Student: What surface does this nanobody cover? Its target is a polymerase nucleotidyl transferase domain-containing protein from Actinomycetes.

The target sequence is: MERDTRTPSDEMLERVLRAADYRPSLPLADFASQISALAAKRGIERVRVFGSIVRGEDHFDSDIDLLVSPRPHVDLLDLALFAEEVRVMTGFPVDVVADTSDAPRVIDAAREAVGL

The starting binder is: QVQLVESGGGLVQAGGSLRLSCAASGFTSSLEFMAWYRQAPGKQRELVAAIFYSGVLVYADFVKGRFTISRGNAKNTVYLQMNSLSVEDTAVYYCATRDSDMPASDPPYWGQGTQVTVSS

Structure prediction before any mutation:
């Protein structure tokens, strides 16, 4: 938490959005093509979604979980920059996982992941 | 002229600490990030830590809470505090950055590196 810049009007907006069930699936759909363009710029060839969004279980406090297919020279910094760009665009926290590992978490994500 | 100057490297005993610093100069726009990379002999260069313009911090998994990246009071200066050093941390450490005007496809600017050697 770098800093809390919320004002009283920000607090009211948050209450309204929460009550309206504003959630990550909404801006993700609105910005899908822009997110794909950002990914390409960072050397990411494919972006998929997994987790609560694909299960229809996302809510105001949910994160955006992305499974990405990076080109060989893409490193942790590139992925972190992409995640930050998506966070700024959508307003929700973003978790980016590369599909280049055989870790159980990655395998499980790949089984449910859906194209952006 | 854009320049990155690293300092603070040296020889240190395992379990010890070092503080690296990097000063960036010659940039006309804000820096997108400042980062530390390292390269050990026979290995590929790897990210150690980064700080974004927004203040977001990134650490490689191998850091495991031992290193801390921070901004200095001087403009475009970052530090890497390295604690609990082990032989596996022996490498040349490089500072890297880009400004907000650079295309993402362009390589970052790199410093010349500072050697860190950890003895057992």
């Amino acid at each position: 938490m770098e800093r809390d810049t919320r004002t009283p009007s920000d607090e009211m907006l948050e209450r309204v959005l929460r009550a309206a069930d504003y959630r990550p699936s909404l801006p993700l759909a609105d910005f899908a093509s822009q997110i794909s363009a950002l990914a390409a710029k960072r050397g990411i060839e494919r972006v998929r979604v997994f987790g609560s969004i694909v299960r229809g279980e996302d809510h105001f406090d949910s994160d955006i979980d992305l499974l990405v297919s990076p080109r060989p020279h893409v490193d942790l910094l590139d992925l972190a920059l992409f995640a930050e760009e998506v966070r700024v665009m959508t307003g929700f926290p973003v978790d980016v996982v590369a599909d280049t590992s055989d870790a159980p978490r990655v395998i499980d994500a790949a089984r449910e992941a859906v194209g952006l | 002229q854009v320049q990155l100057v690293e300092s603070g490297g040296g020889l240190v005993q395992a379990g010890g600490s070092l503080r690296l610093s990097c000063a960036a100069s010659g940039f006309t726009s804000s820096l997108e990030f400042m980062a530390w990379y390292r390269q050990a002999p026979g290995k590929q260069r790897e990210l150690v830590a980064a700080i974004f313009y927004s203040g977001v911090l990134v650490y490689a998994d191998f850091v495991k809470g031992r290193f801390t990246i921070s901004r200095g009071n001087a403009k475009n200066t970052v530090y890497l505090q390295m604690n609990s050093l082990s032989v596996e941390d022996t490498a040349v450490y490089y500072c890297a950055t880009r400004d907000s005007d650079m295309p993402a496809s362009d390589p970052p600017y790199w410093g010349q590196g500072t050697q860190v050697t950890v003895s057992s």

Tutor: It covers a mostly helical surface, a hydrophobic patch bordered by charged side chains. All structures and binding effects discussed here are computed predictions, not measurements. Numbering runs sequentially along each chain, with no antibody scheme.

The patch comprises target L76, L77, A80 and L81, and binder F33, Y37, L47, F52 and V58 lie over it. Along its border, binder Y37 hydrogen-bonds to target D75, and binder S54 to target E84. Each mutant is compared with the baseline, the best design so far.

Student: What happens with E32Y in CDR1, together with A50S and G55V in CDR2?

Tutor: The combination is predicted to be strongly deleterious. Binder E32 originally forms a salt bridge with target R42 and rests against L81, though near the like-charged E85. Binder A50 grazes target L77, and binder G55 has no stable contact. The mutant cannot be placed reliably, so its contacts are unknown. Losing the salt bridge may matter, but no single mutation can be blamed.

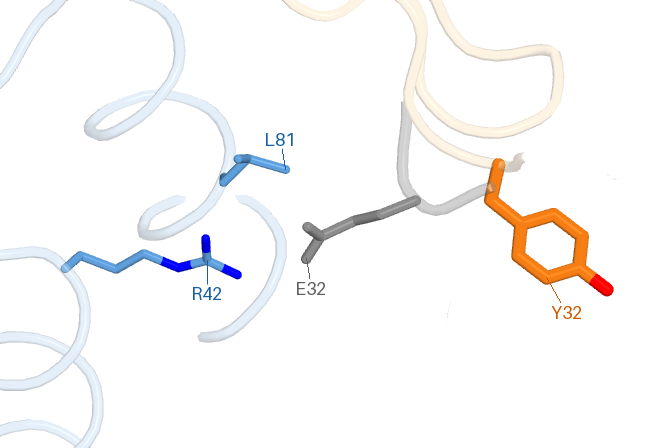
E32Y is overlaid on the earlier design's pose, with the old side chain gray, the new one orange, and target R42 and L81 blue. The close-ups each come from a single predicted structure, whose polar contacts are dashed; a bond that most other predictions lack is treated as absent in the text.

Student: What about A104R in CDR3?

Tutor: It is predicted to be deleterious. The alanine lightly touches target K41 and R42, so an arginine there might meet repulsion or crowding. That remains an inference, because the mutant's binding position is uncertain.

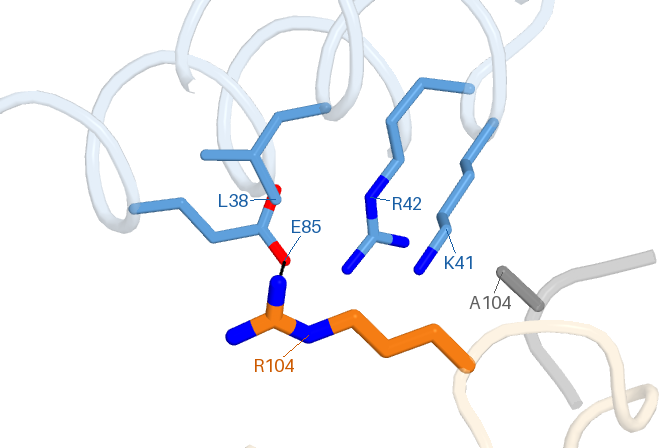
A104R is shown with target L38, K41, R42 and E85.

Student: How does Y59N in CDR2 fare?

Tutor: The prediction is neutral, so the starting design remains the baseline. Tyrosine and asparagine both just brush target L76, suggesting that the ring contributes little. Elsewhere, binder R98 comes near the similarly positive target R42, without an evident net cost.

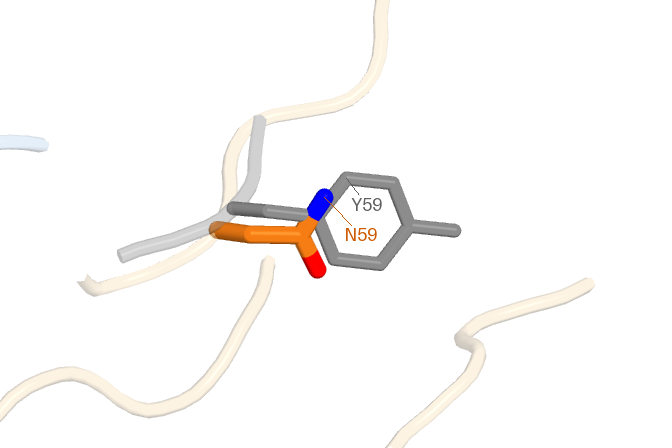
Y59N appears with no target residue close enough to draw.

Student: And S54T, also in CDR2?

Tutor: This mutation is predicted to be beneficial and enters the baseline. Threonine keeps serine's hydrogen bond to target E84 and also packs against that residue, plausibly through its extra methyl group. Binder V56 now meets target E84 too. Binder E32 gains a salt bridge to target K41 while losing contact with L81, and binder R98 approaches target R42.

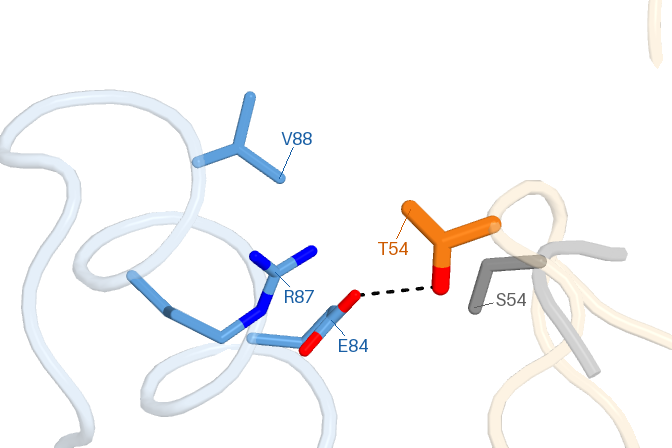
S54T is shown beside target E84, R87 and V88.

Student: What does S105D do in CDR3?

Tutor: It is predicted to be neutral, and the baseline keeps serine. Neither side chain holds a steady contact with the target, so the added charge has no partner in this mutant.

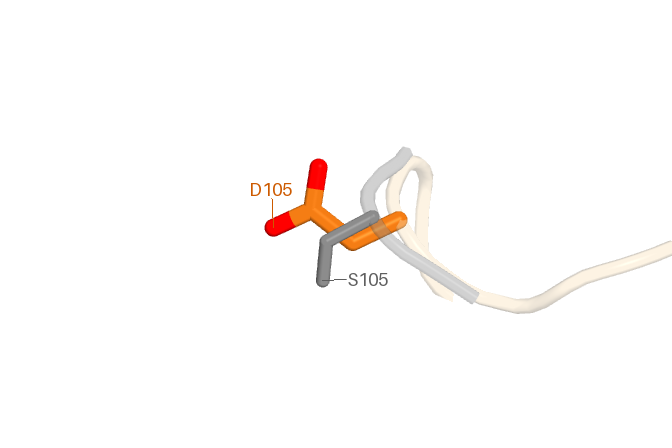
S105D is pictured with no target residue within drawing distance.

Student: Suppose E32D, P103T and S105D come together?

Tutor: Together they are predicted to be beneficial, and all three carry forward. The shorter binder D32 retains the salt bridge to target R42, gives up the one to K41, and no longer sits near E85. In CDR3, T103 leans on target K41, where proline had no lasting contact. Binder D105 now forms a salt bridge with target R71 and a hydrogen bond with H73.

Binder R98 also leaves target R42 and pairs with target D78, binder S100 gains a backbone hydrogen bond to target K41, and binder A50 settles against target L77. Perhaps removing proline lets CDR3 rearrange, but the credit cannot be divided. Aspartate's contacts at binder position 105 evidently depend on its surroundings.

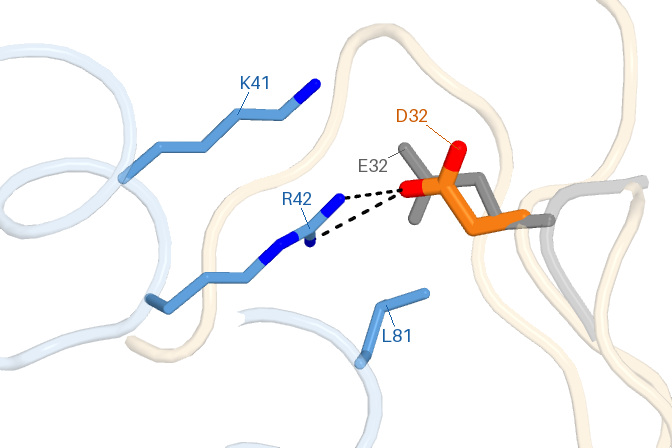
E32D is shown with target K41, R42 and L81.

Student: What is the effect of T54I?

Tutor: A strongly deleterious one is predicted. Isoleucine is branched like threonine and still lies against target E84, but it has no hydroxyl for the hydrogen bond, which probably explains the drop. Farther away, binder T103 loses its packing with target K41, and binder A104 and D105 lose hydrogen bonds to target H73.

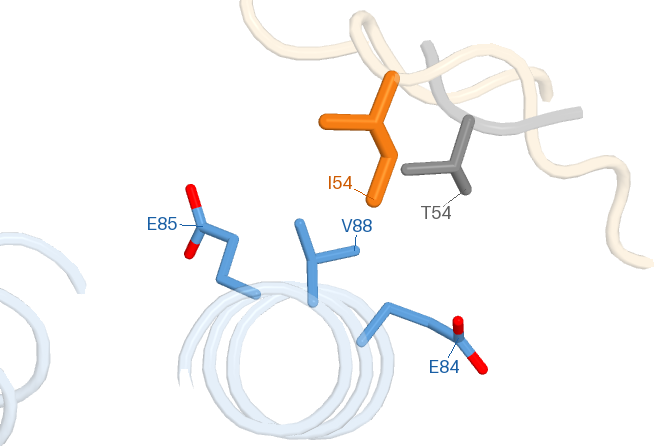
T54I appears alongside target E84, E85 and V88.

Student: How about A50F in CDR2, with R98K and S100T in CDR3?

Tutor: This set is predicted to be highly deleterious. Binder K98 preserves the salt bridge to target D78, and binder T100 the backbone hydrogen bond to target K41. Binder F50 reaches target A80 as well as alanine's partner L77, but binder L47 and F52 both lose contact with that leucine. The large ring may displace its neighbours, although its effect is not isolated.

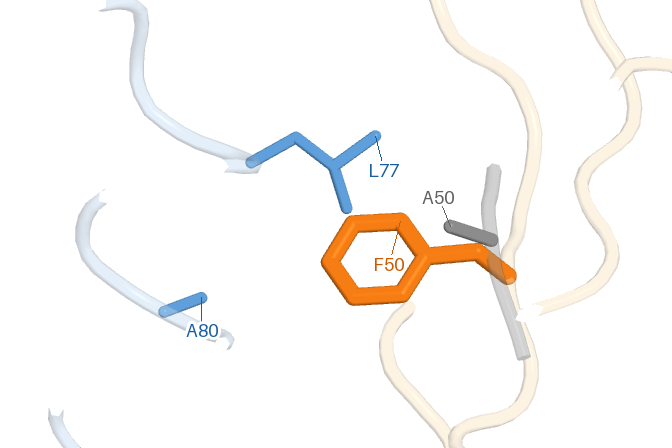
A50F is drawn with target L77 and A80.

Student: What follows from F52L in CDR2?

Tutor: Leucine is predicted to be beneficial, giving a new baseline. Phenylalanine spans target L77, A80, L81 and E84, whereas leucine touches only A80 and E84. However, binder Y53 gains packing against target E85, and binder V58 against target A80. A smaller side chain may let the surrounding residues fit more closely, even though binder D32 now lies near the negative target E85.

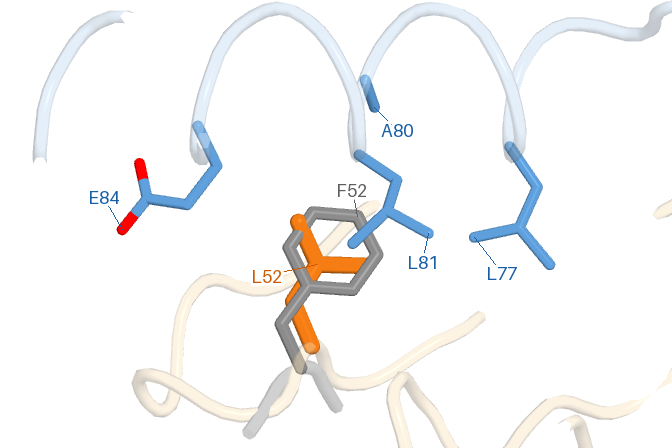
F52L is shown among target L77, A80, L81 and E84.

Student: And Y59S?

Tutor: It comes out neutral in the predictions and is not kept. Serine loses tyrosine's faint touch on target L76. As with asparagine, this suggests that the position is peripheral.

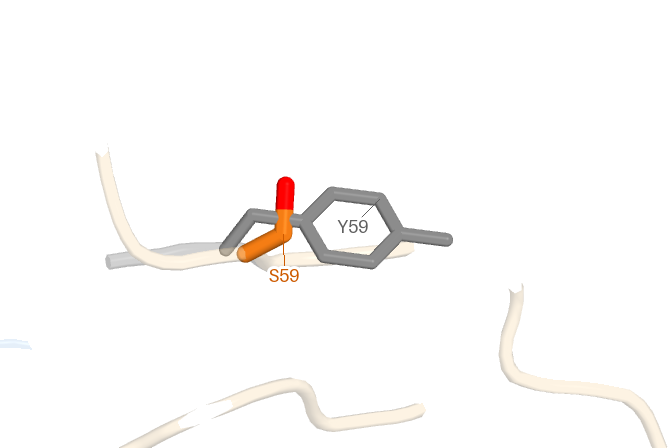
Y59S is shown without target residues, none being close enough to draw.

Student: What happens with T54Y?

Tutor: Tyrosine is predicted to be strongly deleterious. It packs against target E84 and V88 but loses threonine's hydrogen bond to E84, presumably because its hydroxyl sits too far out. Binder F33 and L52 gain contact with target L81, while binder Y37 loses its packing on target L77 and binder L52 on target E84.

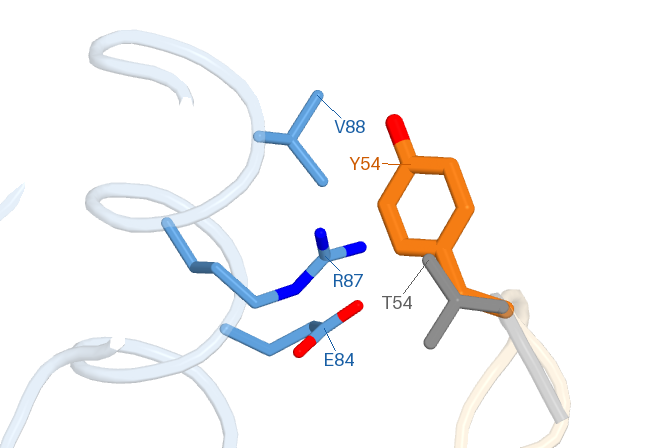
T54Y appears with target E84, R87 and V88.

Student: And histidine there, T54H?

Tutor: That too is predicted to be severely deleterious. Histidine rests on target V88, with neither the hydrogen bond nor the packing that threonine makes to E84. Binder F33 and L52 again meet target L81, while binder D32 leaves it and binder L52 leaves target E84. Polarity alone seems insufficient: the position appears to need a short side chain bearing a hydroxyl.

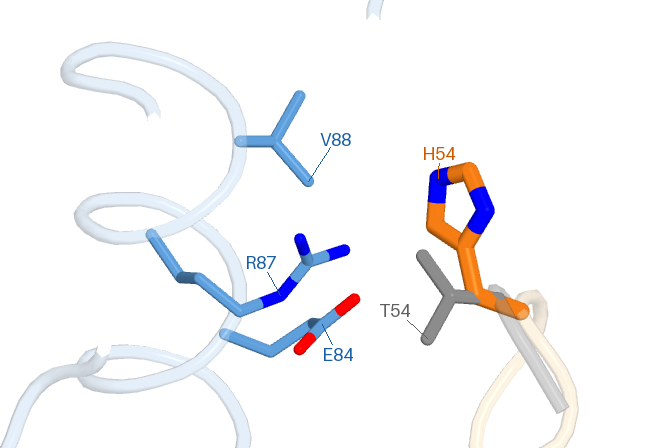
T54H is pictured beside target E84, R87 and V88.

Student: What about V58L in CDR2, combined with T103G and D105Y?

Tutor: The mutant is predicted to be deleterious. Binder L58 keeps valine's contact with target A80 but trades L76 for L77, and binder L47 also loses target L76. Binder G103 only skims target K41 and R42. Binder Y105 lies against target G43, R71 and H73 without aspartate's salt bridge or hydrogen bond. Any of these losses could contribute.

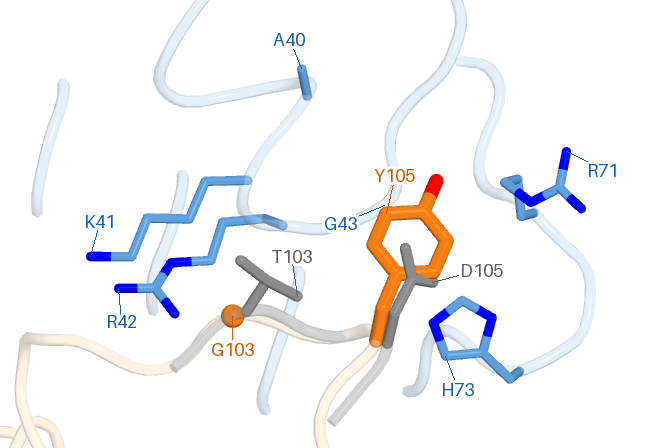
D105Y and T103G are shown with target A40, K41, R42, G43, R71 and H73.

Student: What does T103S do alone?

Tutor: Its predicted effect is neutral. Serine contacts target K41 as threonine does, so the methyl group seems dispensable here.

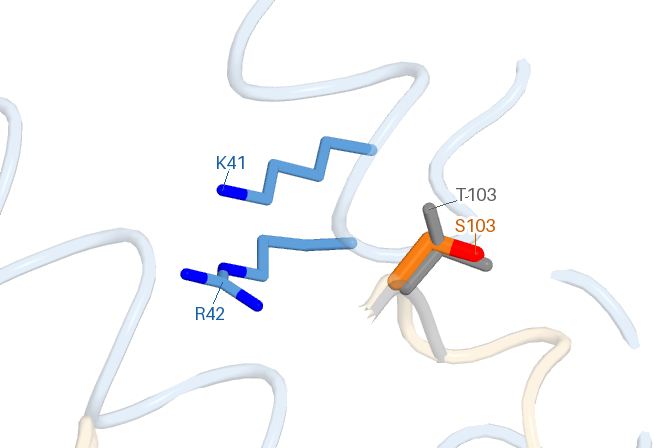
T103S is drawn next to target K41 and R42.

Student: And the larger T103Y?

Tutor: This is also predicted to be neutral, so threonine stays. Tyrosine maintains the packing against target K41. Tolerance of such different sizes suggests open space around this position.

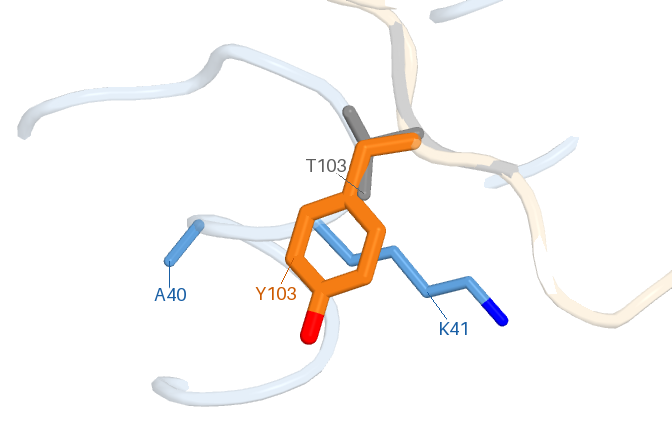
T103Y is shown near target A40 and K41.

Student: How do Y53N, A104T and D105H fare together?

Tutor: They are predicted to be strongly deleterious. In CDR2, Y53 covers target L81 and E85, whereas the smaller asparagine makes no stable contact. Binder A104 has backbone hydrogen bonds to target K41 and H73 and packs against R42; threonine keeps that packing but bonds to the backbone of target R42 instead. Binder H105 merely grazes target A40, abandoning R71 and H73.

Binder S100 also loses its bond to target K41, and target L81 exchanges binder D32 for F33 and L52. Much of the CDR3 polar network is gone, a plausible cause, though the individual mutations cannot be separated.

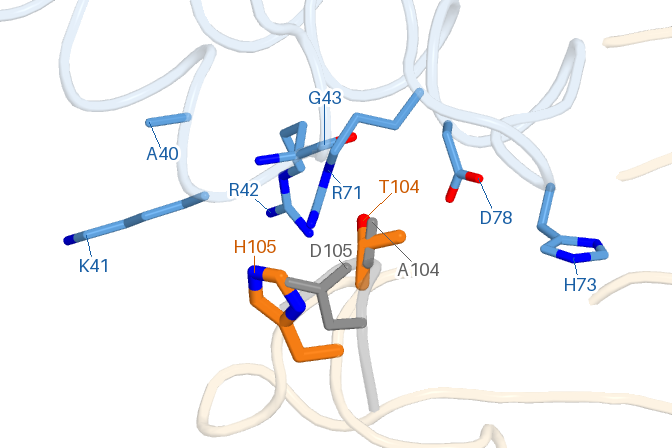
A104T and D105H appear with target A40, K41, R42, G43, R71, H73 and D78.

Student: Which design is best overall?

Tutor: The one carrying E32D, F52L, S54T, P103T and S105D. It is predicted to bind far better than the starting design, and its interface is modelled with confidence.

Its sequence is: QVQLVESGGGLVQAGGSLRLSCAASGFTSSLDFMAWYRQAPGKQRELVAAILYTGVLVYADFVKGRFTISRGNAKNTVYLQMNSLSVEDTAVYYCATRDSDMTADDPPYWGQGTQVTVSS

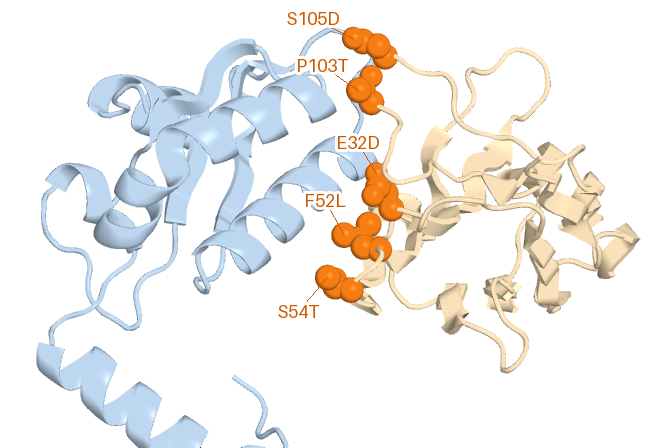
The whole final complex shows the target in pale blue and the binder in pale orange, with side chains that differ from the start as orange spheres.

Student: So what does this target want from a binder?

Tutor: The predictions favor well-fitted hydrophobic cover over target L76, L77, A80 and L81, supplied by binder F33, Y37, L47, A50, L52, Y53 and V58. Leucine is preferred to phenylalanine at binder position 52. At 54 they favor a short hydroxyl side chain for target E84, ideally threonine, with binder V56 packing alongside.

Around the border they favor complementary charges: binder D32 with target R42, binder R98 with target D78, and binder D105 with target R71. Binder Y37 hydrogen-bonds to target D75, while binder S100 and A104 make backbone hydrogen bonds with target K41. Binder positions 59 and 103 tolerate the single substitutions examined.

The predictions argue against isoleucine or rings at binder position 54 and arginine at 104. Less certainly, since these changes come in combinations, they discourage bulk at 50, loss of the ring at 53, and removal of the acids at 32 and 105.